# An antibody Fv against a HicA family toxin, one mutation at a time

The starting design is an antibody Fv that sits across the strands and an adjoining loop of its target, an addiction module toxin of the HicA family.

Target: MGRLAGFSYKEIIKILKSFGFVFHRQAAGRHEIWFNPDTNRYTTIPNHSGDMPEGTLRAILRQAGISPDEFLERS

Starting design: VH: EVQLVQSGAEVKKPGASVKVSCKASGYTLTDSVMHWVRQAPGQGLEWIGGINVRKGATVYRRKFQGRVTMTADTSTSTVYMELSSLRSEDTAVYYCARFDPTRGLDVWGQGTLVTVSS VL: DVQVTQSPSSLSASVGDRVTITCRSSQSLELLEDYNALSWYLHKPGKAPQLLIYEASKLESGVPDRFSGSGSGTDFTLTISSLQPEDFATYYCMQSMQMPFTFGQGTKVEIK

Structure prediction before any mutation:
Amino acid sequence: MGRLAGFSYKEIIKILKSFGFVFHRQAAGRHEIWFNPDTNRYTTIPNHSGDMPEGTLRAILRQAGISPDEFLERS
Amino acid sequence: EVQLVQSGAEVKKPGASVKVSCKASGYTLTDSVMHWVRQAPGQGLEWIGGINVRKGATVYRRKFQGRVTMTADTSTSTVYMELSSLRSEDTAVYYCARFDPTRGLDVWGQGTLVTVSS
Amino acid sequence: DVQVTQSPSSLSASVGDRVTITCRSSQSLELLEDYNALSWYLHKPGKAPQLLIYEASKLESGVPDRFSGSGSGTDFTLTISSLQPEDFATYYCMQSMQMPFTFGQGTKVEIK
């Protein structure tokens, strides 16, 4: 079980909001585009129940420009 | 209609500063990120930086760090870019452009020629 | 930083020709299924740049449908299906996936 396992959609967006991300628009397949106007970065987040797959969360953070350490510090 | 109207052309000596204004109309300025792009003679387009108007947060391309300042005055719907310690290679047309996360740089100002005479 | 490279640097073509310009990115620009943070601009001397194509393939309102964009990930193409005299200009791609935003070096299209 990796360091990024066990986070839900709601927990992830709460942390992303603390970095300055805001909801931008709904996309296909329950995906949402979130945007940080301070850093001008996007990321995409699937909105479904259960824990986010660790690989998906890692991809979300990479696109968002957030390191795993930074994310975990705010969890 | 969304419009960005920039201040007029400027002629400067090396070492001086210039402050270009960009007045927005037709939308709410605080809902946007404003970027600045320049084109020197015979060159392509070069991104300078951007400002989150609501929060005043700025991001600058590294080569301009320390010489550029972007600000916004929401009461006049105007964004400013100030470039200091001007050199002849700063001669360029400077554009403001609104950034949209979906469309990119969707609305551009008409450009402001800044000439730095050597 | 993400680098974008355009090809060719310039071209000459006749009215009515099909013109193709490519843009290649050093990293994927795909945010999500068919969402690519790449846009195309037209720039004429003395005028502001004009957005033509956004999200790699979507035509901006008011832009003639002879312009089209395609590609995803790292390889993108702007096509002008039938070149018109007013299409003499320099064309730029730009990535907006991450800061700093970067433009291709430009492609100058000259009408024979």
């Amino acid at each position: 079980m990796g360091r990024l396992a066990g986070f839900s959609y709601k927990e992830i967006i709460k942390i992303l909001k603390s970095f300055g991300f805001v909801f931008h628009r709904q996309a296909a397949g329950r995906h949402e585009i979130w945007f940080n106007p301070d850093t001008n970065r996007y990321t995409t987040i699937p909105n479904h129940s259960g824990d986010m797959p660790e690989g998906t969360l890692r991809a979300i953070l990479r696109q968002a420009g957030i390191s795993p350490d930074e994310f975990l510090e705010r969890s | 209609e969304v419009q960005l109207v920039q201040s007029g052309a400027e002629v400067k000596k090396p070492g001086a500063s210039v402050k270009v204004s960009c007045k927005a109309s037709g939308y709410t300025l605080t809902d946007s990120v404003m970027h600045w792009v320049r084109q020197a003679p015979g060159q392509g387009l070069e991104w300078i930086g951007g400002i989150n108007v609501r929060k005043g947060a700025t991001v600058y391309r590294r080569k301009f760090q320390g010489r550029v300042t972007m600000t916004a005055d929401t009461s006049t719907s105007t964004v400013y870019m100030e470039l200091s310690s001007l050199r002849s290679e700063d001669t360029a047309v400077y554009y403001c452009a609104r950034f949209d996360p979906t469309r990119g740089l969707d609305v551009w100002g008409q450009g402001t020629l800044v000439t730095v005479s050597s | 930083d993400v680098q974008v490279t355009q090809s060719p640097s310039s071209l000459s073509a006749s009215v009515g020709d099909r013109v193709t310009i490519t843009c290649r990115s050093s990293q994927s620009l795909e945010l999500l299924e068919d969402y690519n943070a790449l846009s195309w601009y037209l720039h004429k001397p003395g005028k502001a740049p004009q957005l033509l194509i956004y999200e790699a393939s979507k035509l901006e309102s008011g832009v003639p449908d002879r312009f089209s964009g395609s590609g995803s990930g790292t390889d993108f193409t702007l096509t002008i299906s039938s070149l018109q005299p007013e299409d003499f200009a320099t064309y730029y791609c730009m990535q907006s996936m991450q800061m700093p935003f970067t433009f291709g070096q430009g492609t100058k299209v000259e009408i024979k």

All structures and binding changes here come from computer prediction, not from measurement. Residues are numbered sequentially along each chain, not by an antibody scheme.

Heavy-chain Val33, Asn52, Lys55 and Ala57 surround the target loop at Pro37 and Asp38, with Lys55 forming a salt bridge to Asp38. CDR-H3 lies against target His24, Phe35 and Tyr42. CDR-L1 spreads over the strands, light-chain Glu55 pairs with target Arg25, and CDR-L3 rests on target Asn40.

## 1. Heavy-chain Val33→Thr

Is this mutation affinity-enhancing, affinity-reducing or affinity-neutral?

Prediction: Affinity-reducing.

Valine rests against target Pro37. Threonine has nearly the same shape but trades a methyl for a hydroxyl, which probably suits the nonpolar proline ring less well. The variant cannot be placed reliably, so its own contacts are unknown.

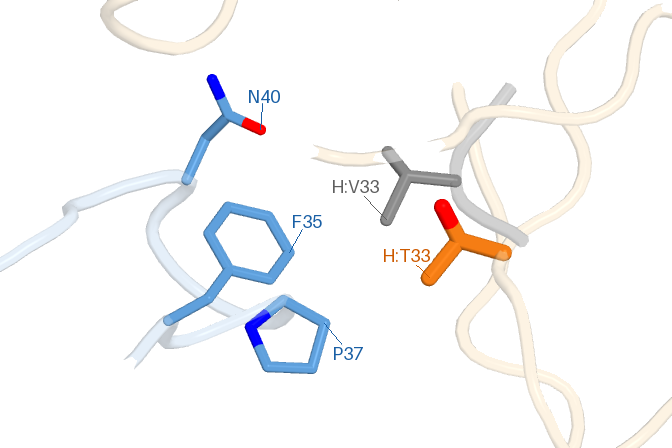
Heavy-chain Val33→Thr, with the old side chain in gray, the new one in orange, and target Phe35, Pro37 and Asn40 in blue. Here and below, any dashes link polar atoms that lie close in one sampled model; the text counts only contacts that most of the models share.

## 2. Heavy-chain Pro101→Glu

Is complex formation favoured or disfavoured by this mutation?

Prediction: Disfavoured.

This CDR-H3 proline nestles among target His24, Phe35 and Tyr42, with a backbone hydrogen bond to Tyr42. No dependable arrangement emerges with glutamate. It plausibly loosens the loop while bringing a charge into an aromatic patch.

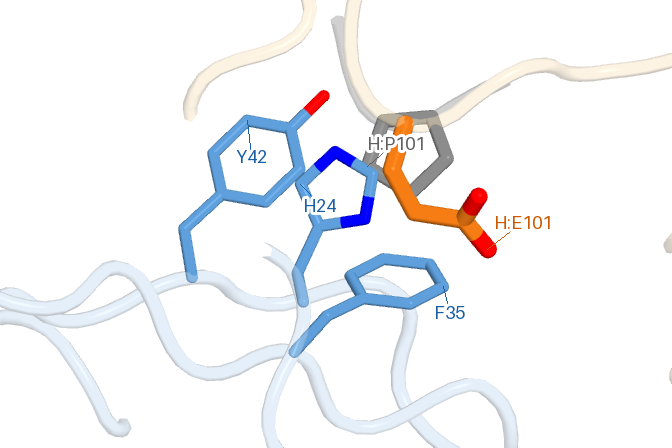
Heavy-chain Pro101→Glu, overlaid on the earlier pose, with target His24, Phe35 and Tyr42.

## 3. Heavy-chain His35→Leu

Does this variant outperform the best design so far at binding?

Prediction: No, it underperforms by a wide margin.

The histidine only grazes target Asn40, and the variant's placement is uncertain, so the contacts do not explain so large a loss. This position usually lies near the junction of the two variable domains, where histidine may help shape the binding site.

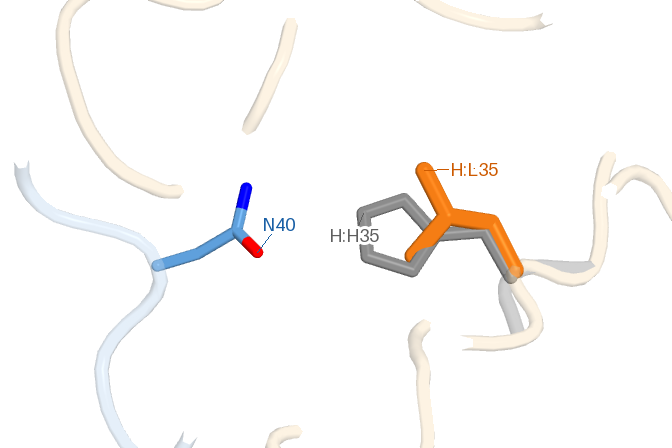
Heavy-chain His35→Leu, overlaid on the earlier pose, with target Asn40.

## 4. Light-chain Tyr35→Asn

Is this mutation expected to increase affinity for the target?

Prediction: No; a decrease is expected.

The CDR-L1 tyrosine lies against target Arg25 and Ile33. Asparagine is shorter and more polar, and probably cannot replace that broad ring surface, although the modelled complex is too uncertain to show this.

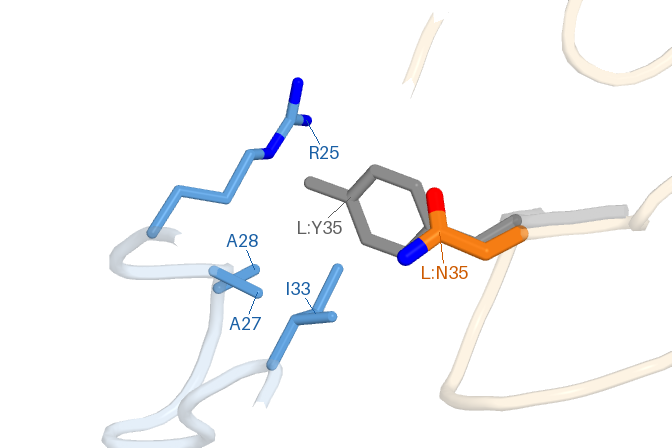
Light-chain Tyr35→Asn, overlaid on the earlier pose, with target Arg25, Ala27, Ala28 and Ile33.

## 5. Light-chain Leu32→Thr

How would you categorise this mutation: affinity-enhancing, affinity-reducing or affinity-neutral?

Prediction: Affinity-neutral.

This CDR-L1 leucine touches target His31 and Thr44. Threonine keeps only the Thr44 contact, and light-chain Phe101 comes away from target Asn40. Leucine's full bulk seems dispensable, but with no gain the mutation is not kept.

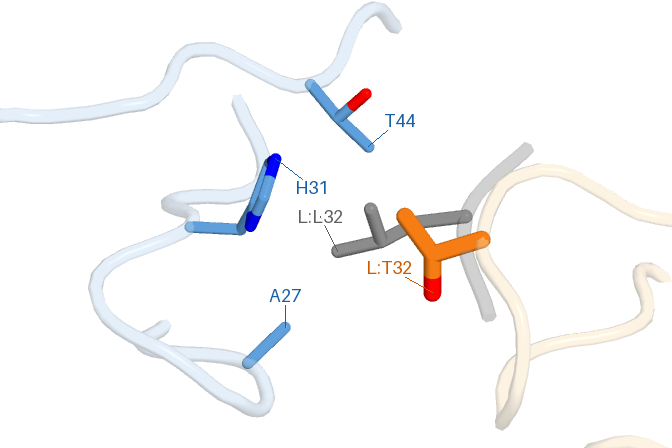
Light-chain Leu32→Thr with target Ala27, His31 and Thr44.

## 6. Light-chain Leu32→Gln

Does glutamine at the same position favour or disfavour complex formation?

Prediction: It disfavours it.

Leucine's contacts with target His31 and Thr44 give way to a poorly defined complex. Since threonine is tolerated, polarity alone is an unlikely cause. A long polar side chain may simply be hard to fit here.

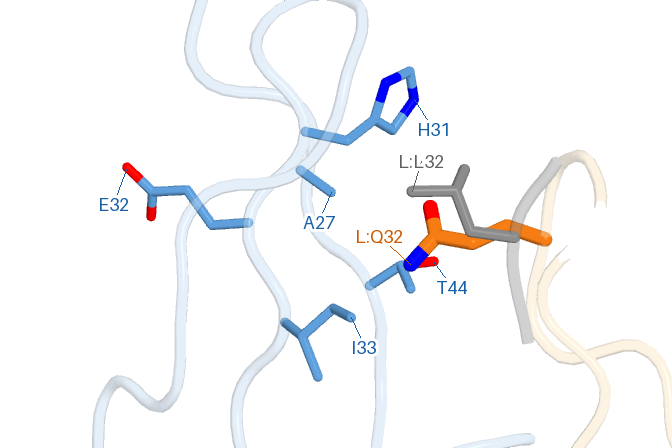
Light-chain Leu32→Gln, overlaid on the earlier pose, with target Ala27, His31, Glu32, Ile33 and Thr44.

## 7. Heavy-chain Asn52→Lys

Does this variant bind better than the best design so far?

Prediction: No, it underperforms.

In CDR-H2, asparagine leans on target Pro37 and hydrogen-bonds to Asp38. Lysine might seem a natural partner for that aspartate, but the variant finds no convincing fit. Heavy-chain Lys55 already supplies the salt bridge, and another long cation probably cannot replace a short, well-placed amide.

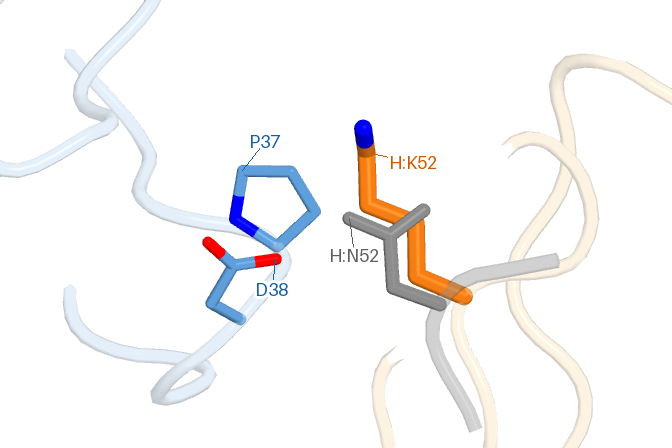
Heavy-chain Asn52→Lys, overlaid on the earlier pose, with target Pro37 and Asp38.

## 8. Heavy-chain Val59→Ile

Should we expect this mutation to raise affinity?

Prediction: No; no change is expected.

Valine brushes target Asp38, whereas isoleucine brushes Thr39 and Asn40. Elsewhere, new packing appears on target Phe35, Arg25 and Tyr42, but heavy-chain Pro101 loses its backbone hydrogen bond to Tyr42. These shifts may cancel, and the starting design remains the best design so far.

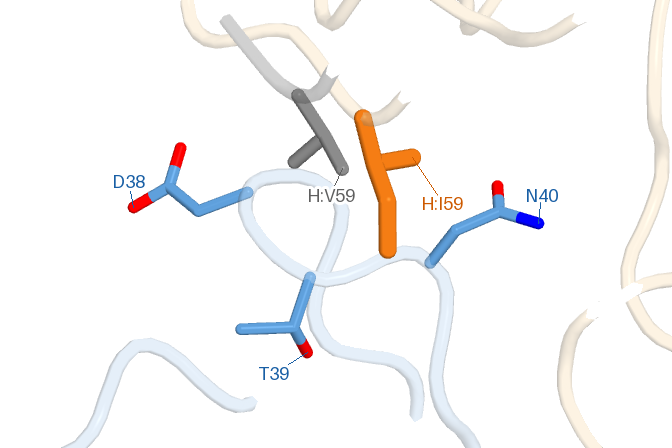
Heavy-chain Val59→Ile with target Asp38, Thr39 and Asn40.

## 9. Light-chain Met99→Ala

Which category fits here: affinity-enhancing, affinity-reducing or affinity-neutral?

Prediction: Affinity-enhancing.

The CDR-L3 methionine presses on target Asn40, while alanine only skims Thr39 and Asn40. Added packing therefore does not explain the gain; perhaps the smaller residue lets the target loop settle more comfortably. The mutation is carried forward.

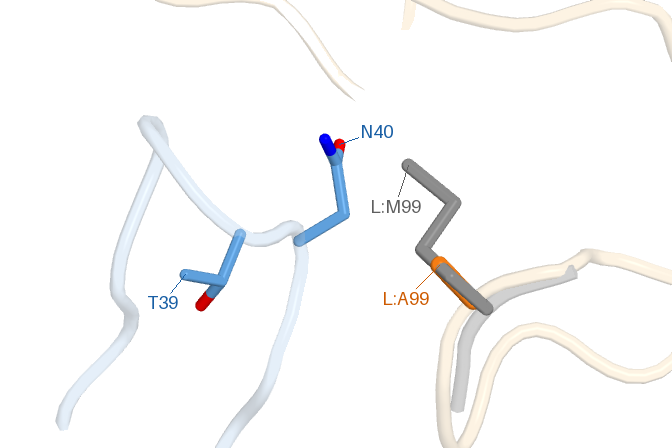
Light-chain Met99→Ala with target Thr39 and Asn40.

## 10. Light-chain Leu32→Ser

With light-chain Ala99 in place, is complex formation favoured or disfavoured by this mutation?

Prediction: Strongly favoured.

In this background leucine contacts target Ala27, His31 and Thr44, whereas serine just reaches Ala27 and Ile33. Its neighbours do more: light-chain Leu31 gains packing on target Ile33, and light-chain Tyr35 both meets target His24 and hydrogen-bonds to it. In exchange, heavy-chain Pro101 loses its packing on target Tyr42, and heavy-chain Thr102 its hydrogen bond to His24.

A very small side chain may let CDR-L1 seat better. That fits threonine being neutral and glutamine unfavourable, though both were tried without Ala99. Serine is carried forward.

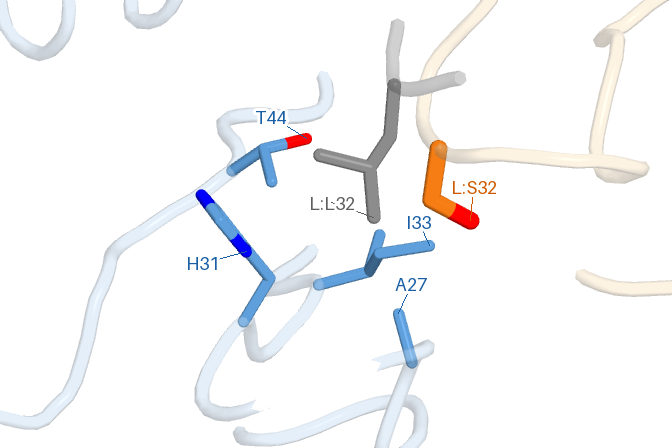
Light-chain Leu32→Ser with target Ala27, His31, Ile33 and Thr44.

## 11. Light-chain Glu33→Ala

Does this variant outperform the best design so far at binding?

Prediction: No, they perform alike.

Glutamate makes glancing contact with target Ala28, and alanine makes none that persists. The charge appears to contribute little at this edge of the interface. Glutamate stays.

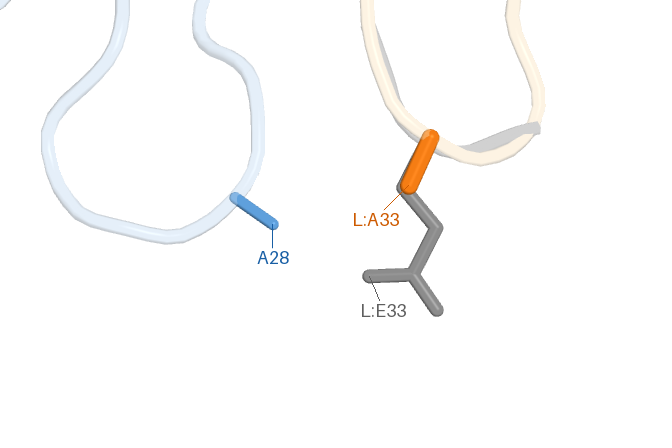
Light-chain Glu33→Ala with target Ala28.

## 12. Light-chain Phe101→Leu

Is this mutation expected to increase affinity?

Prediction: Yes, an increase is expected.

Both side chains rest on target Asn40, but with leucine present, heavy-chain Phe99 reaches Asn40 too. Trimming CDR-L3 may let the two chains close around that residue. The mutation joins light-chain Ala99 and Ser32 in the best design so far.

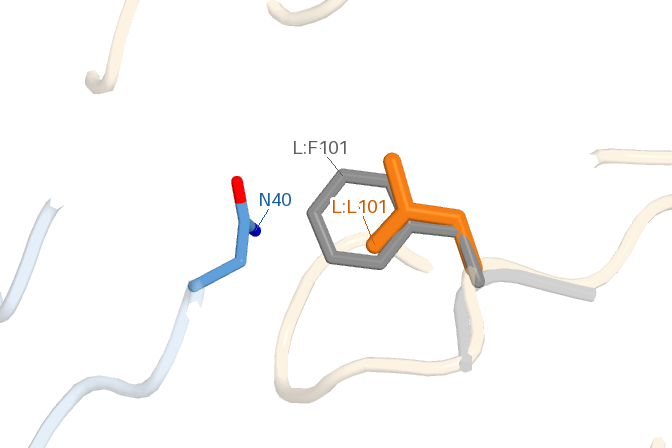
Light-chain Phe101→Leu with target Asn40.

## 13. Heavy-chain Phe99→Met

Would you call this mutation affinity-enhancing, affinity-reducing or affinity-neutral?

Prediction: Affinity-neutral.

Phenylalanine lies against target Phe35 and Asn40, while methionine only grazes Asn40 and Tyr42. Target Asn40 also loses a hydrogen bond with heavy-chain His35 and gains a backbone hydrogen bond with light-chain Ser96. The rearrangement may compensate for the lost packing. Phenylalanine is retained.

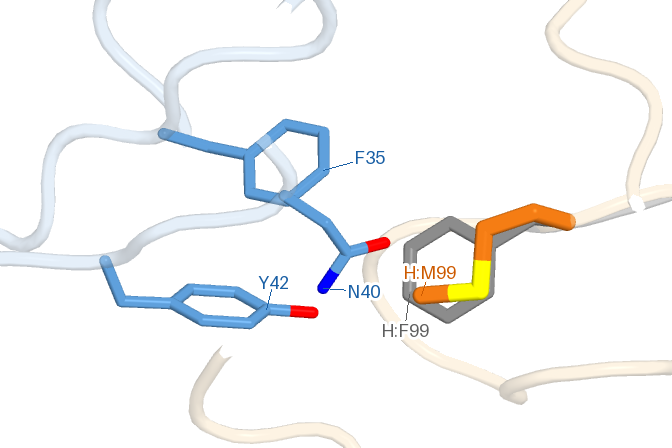
Heavy-chain Phe99→Met with target Phe35, Asn40 and Tyr42.

## 14. Light-chain Tyr35→Phe

Is complex formation favoured or disfavoured when this hydroxyl is removed?

Prediction: Neither; formation is essentially unaffected.

The ring keeps target Arg25 and Ile33, gives up its packing and hydrogen bond with His24, and picks up Tyr42. Heavy-chain Thr102 regains its bond to target His24, while light-chain Leu31 leaves Ile33. Set beside the asparagine variant, this suggests that the ring matters more than the hydroxyl. Tyrosine stays.

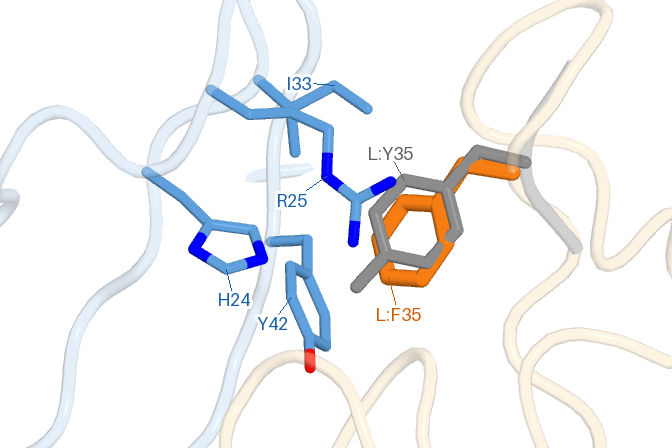
Light-chain Tyr35→Phe with target His24, Arg25, Ile33 and Tyr42.

## 15. Light-chain Gln98→Glu

Does this variant bind better than the best design so far?

Prediction: No, they perform alike.

Glutamine lies along target Arg41 and hydrogen-bonds to it. Glutamate keeps the packing and forms a salt bridge instead. The cost of stripping water from the charges may offset their attraction, and the mutation is not kept.

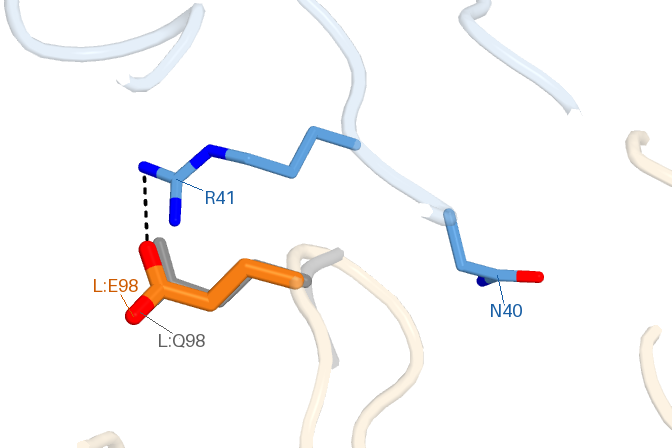
Light-chain Gln98→Glu with target Asn40 and Arg41.

## 16. Light-chain Ser96→Thr

Should we expect higher affinity from this mutation?

Prediction: No; no change is expected.

Serine lightly touches target Asn40 and Tyr42, and threonine only Tyr42. Heavy-chain Phe99 gains packing on target Tyr42, apparently too little to matter. Serine stays.

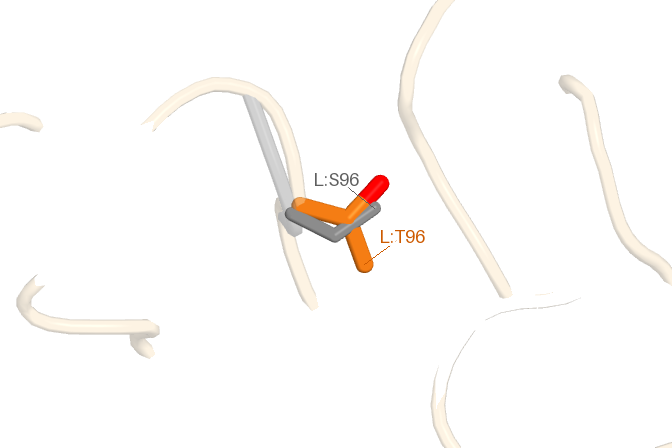
Close-up of light-chain Ser96→Thr, with no target residue near enough to be drawn.

## The resulting design

The best design overall is variant 12, carrying light-chain Leu32→Ser/Met99→Ala/Phe101→Leu. It is predicted to bind far better than the start, and its interface is modelled with confidence.

Final design: VH: EVQLVQSGAEVKKPGASVKVSCKASGYTLTDSVMHWVRQAPGQGLEWIGGINVRKGATVYRRKFQGRVTMTADTSTSTVYMELSSLRSEDTAVYYCARFDPTRGLDVWGQGTLVTVSS VL: DVQVTQSPSSLSASVGDRVTITCRSSQSLELSEDYNALSWYLHKPGKAPQLLIYEASKLESGVPDRFSGSGSGTDFTLTISSLQPEDFATYYCMQSMQAPLTFGQGTKVEIK

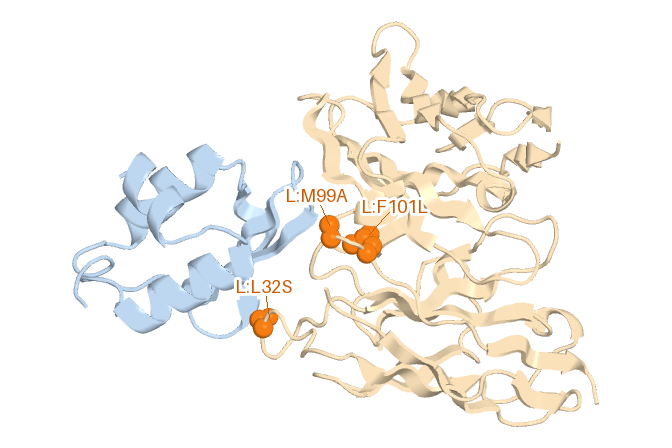
The whole final complex, with the target in pale blue, the binder in pale orange and the side chains that differ from the start as orange spheres.

## What does this target want from a binder?

At target Pro37 and Asp38, the predictions favour a compact nonpolar side chain at heavy-chain 33 and a short amide at heavy-chain 52, alongside the salt bridge from heavy-chain Lys55. Target His24, Phe35 and Tyr42 suit the rigid ring and backbone hydrogen bonds of heavy-chain Pro101. Target Arg25 and Ile33 call for an aromatic ring at light-chain 35, with light-chain Glu55 meeting the arginine's charge.

Around target Asn40, the predictions favour keeping heavy-chain His35, which hydrogen-bonds to it in the final model, and reducing bulk in CDR-L3. There light-chain Ala99 bonds to it backbone to backbone, and light-chain Leu101 supplies packing. The largest predicted gain comes from a small serine at light-chain 32.

The predictions argue against charge at heavy-chain 52 or 101, a hydroxyl at heavy-chain 33, leucine at heavy-chain 35, a long polar residue at light-chain 32 and loss of the ring at light-chain 35. In this series they reward making room in the light-chain loops more than adding a methyl group or a salt bridge.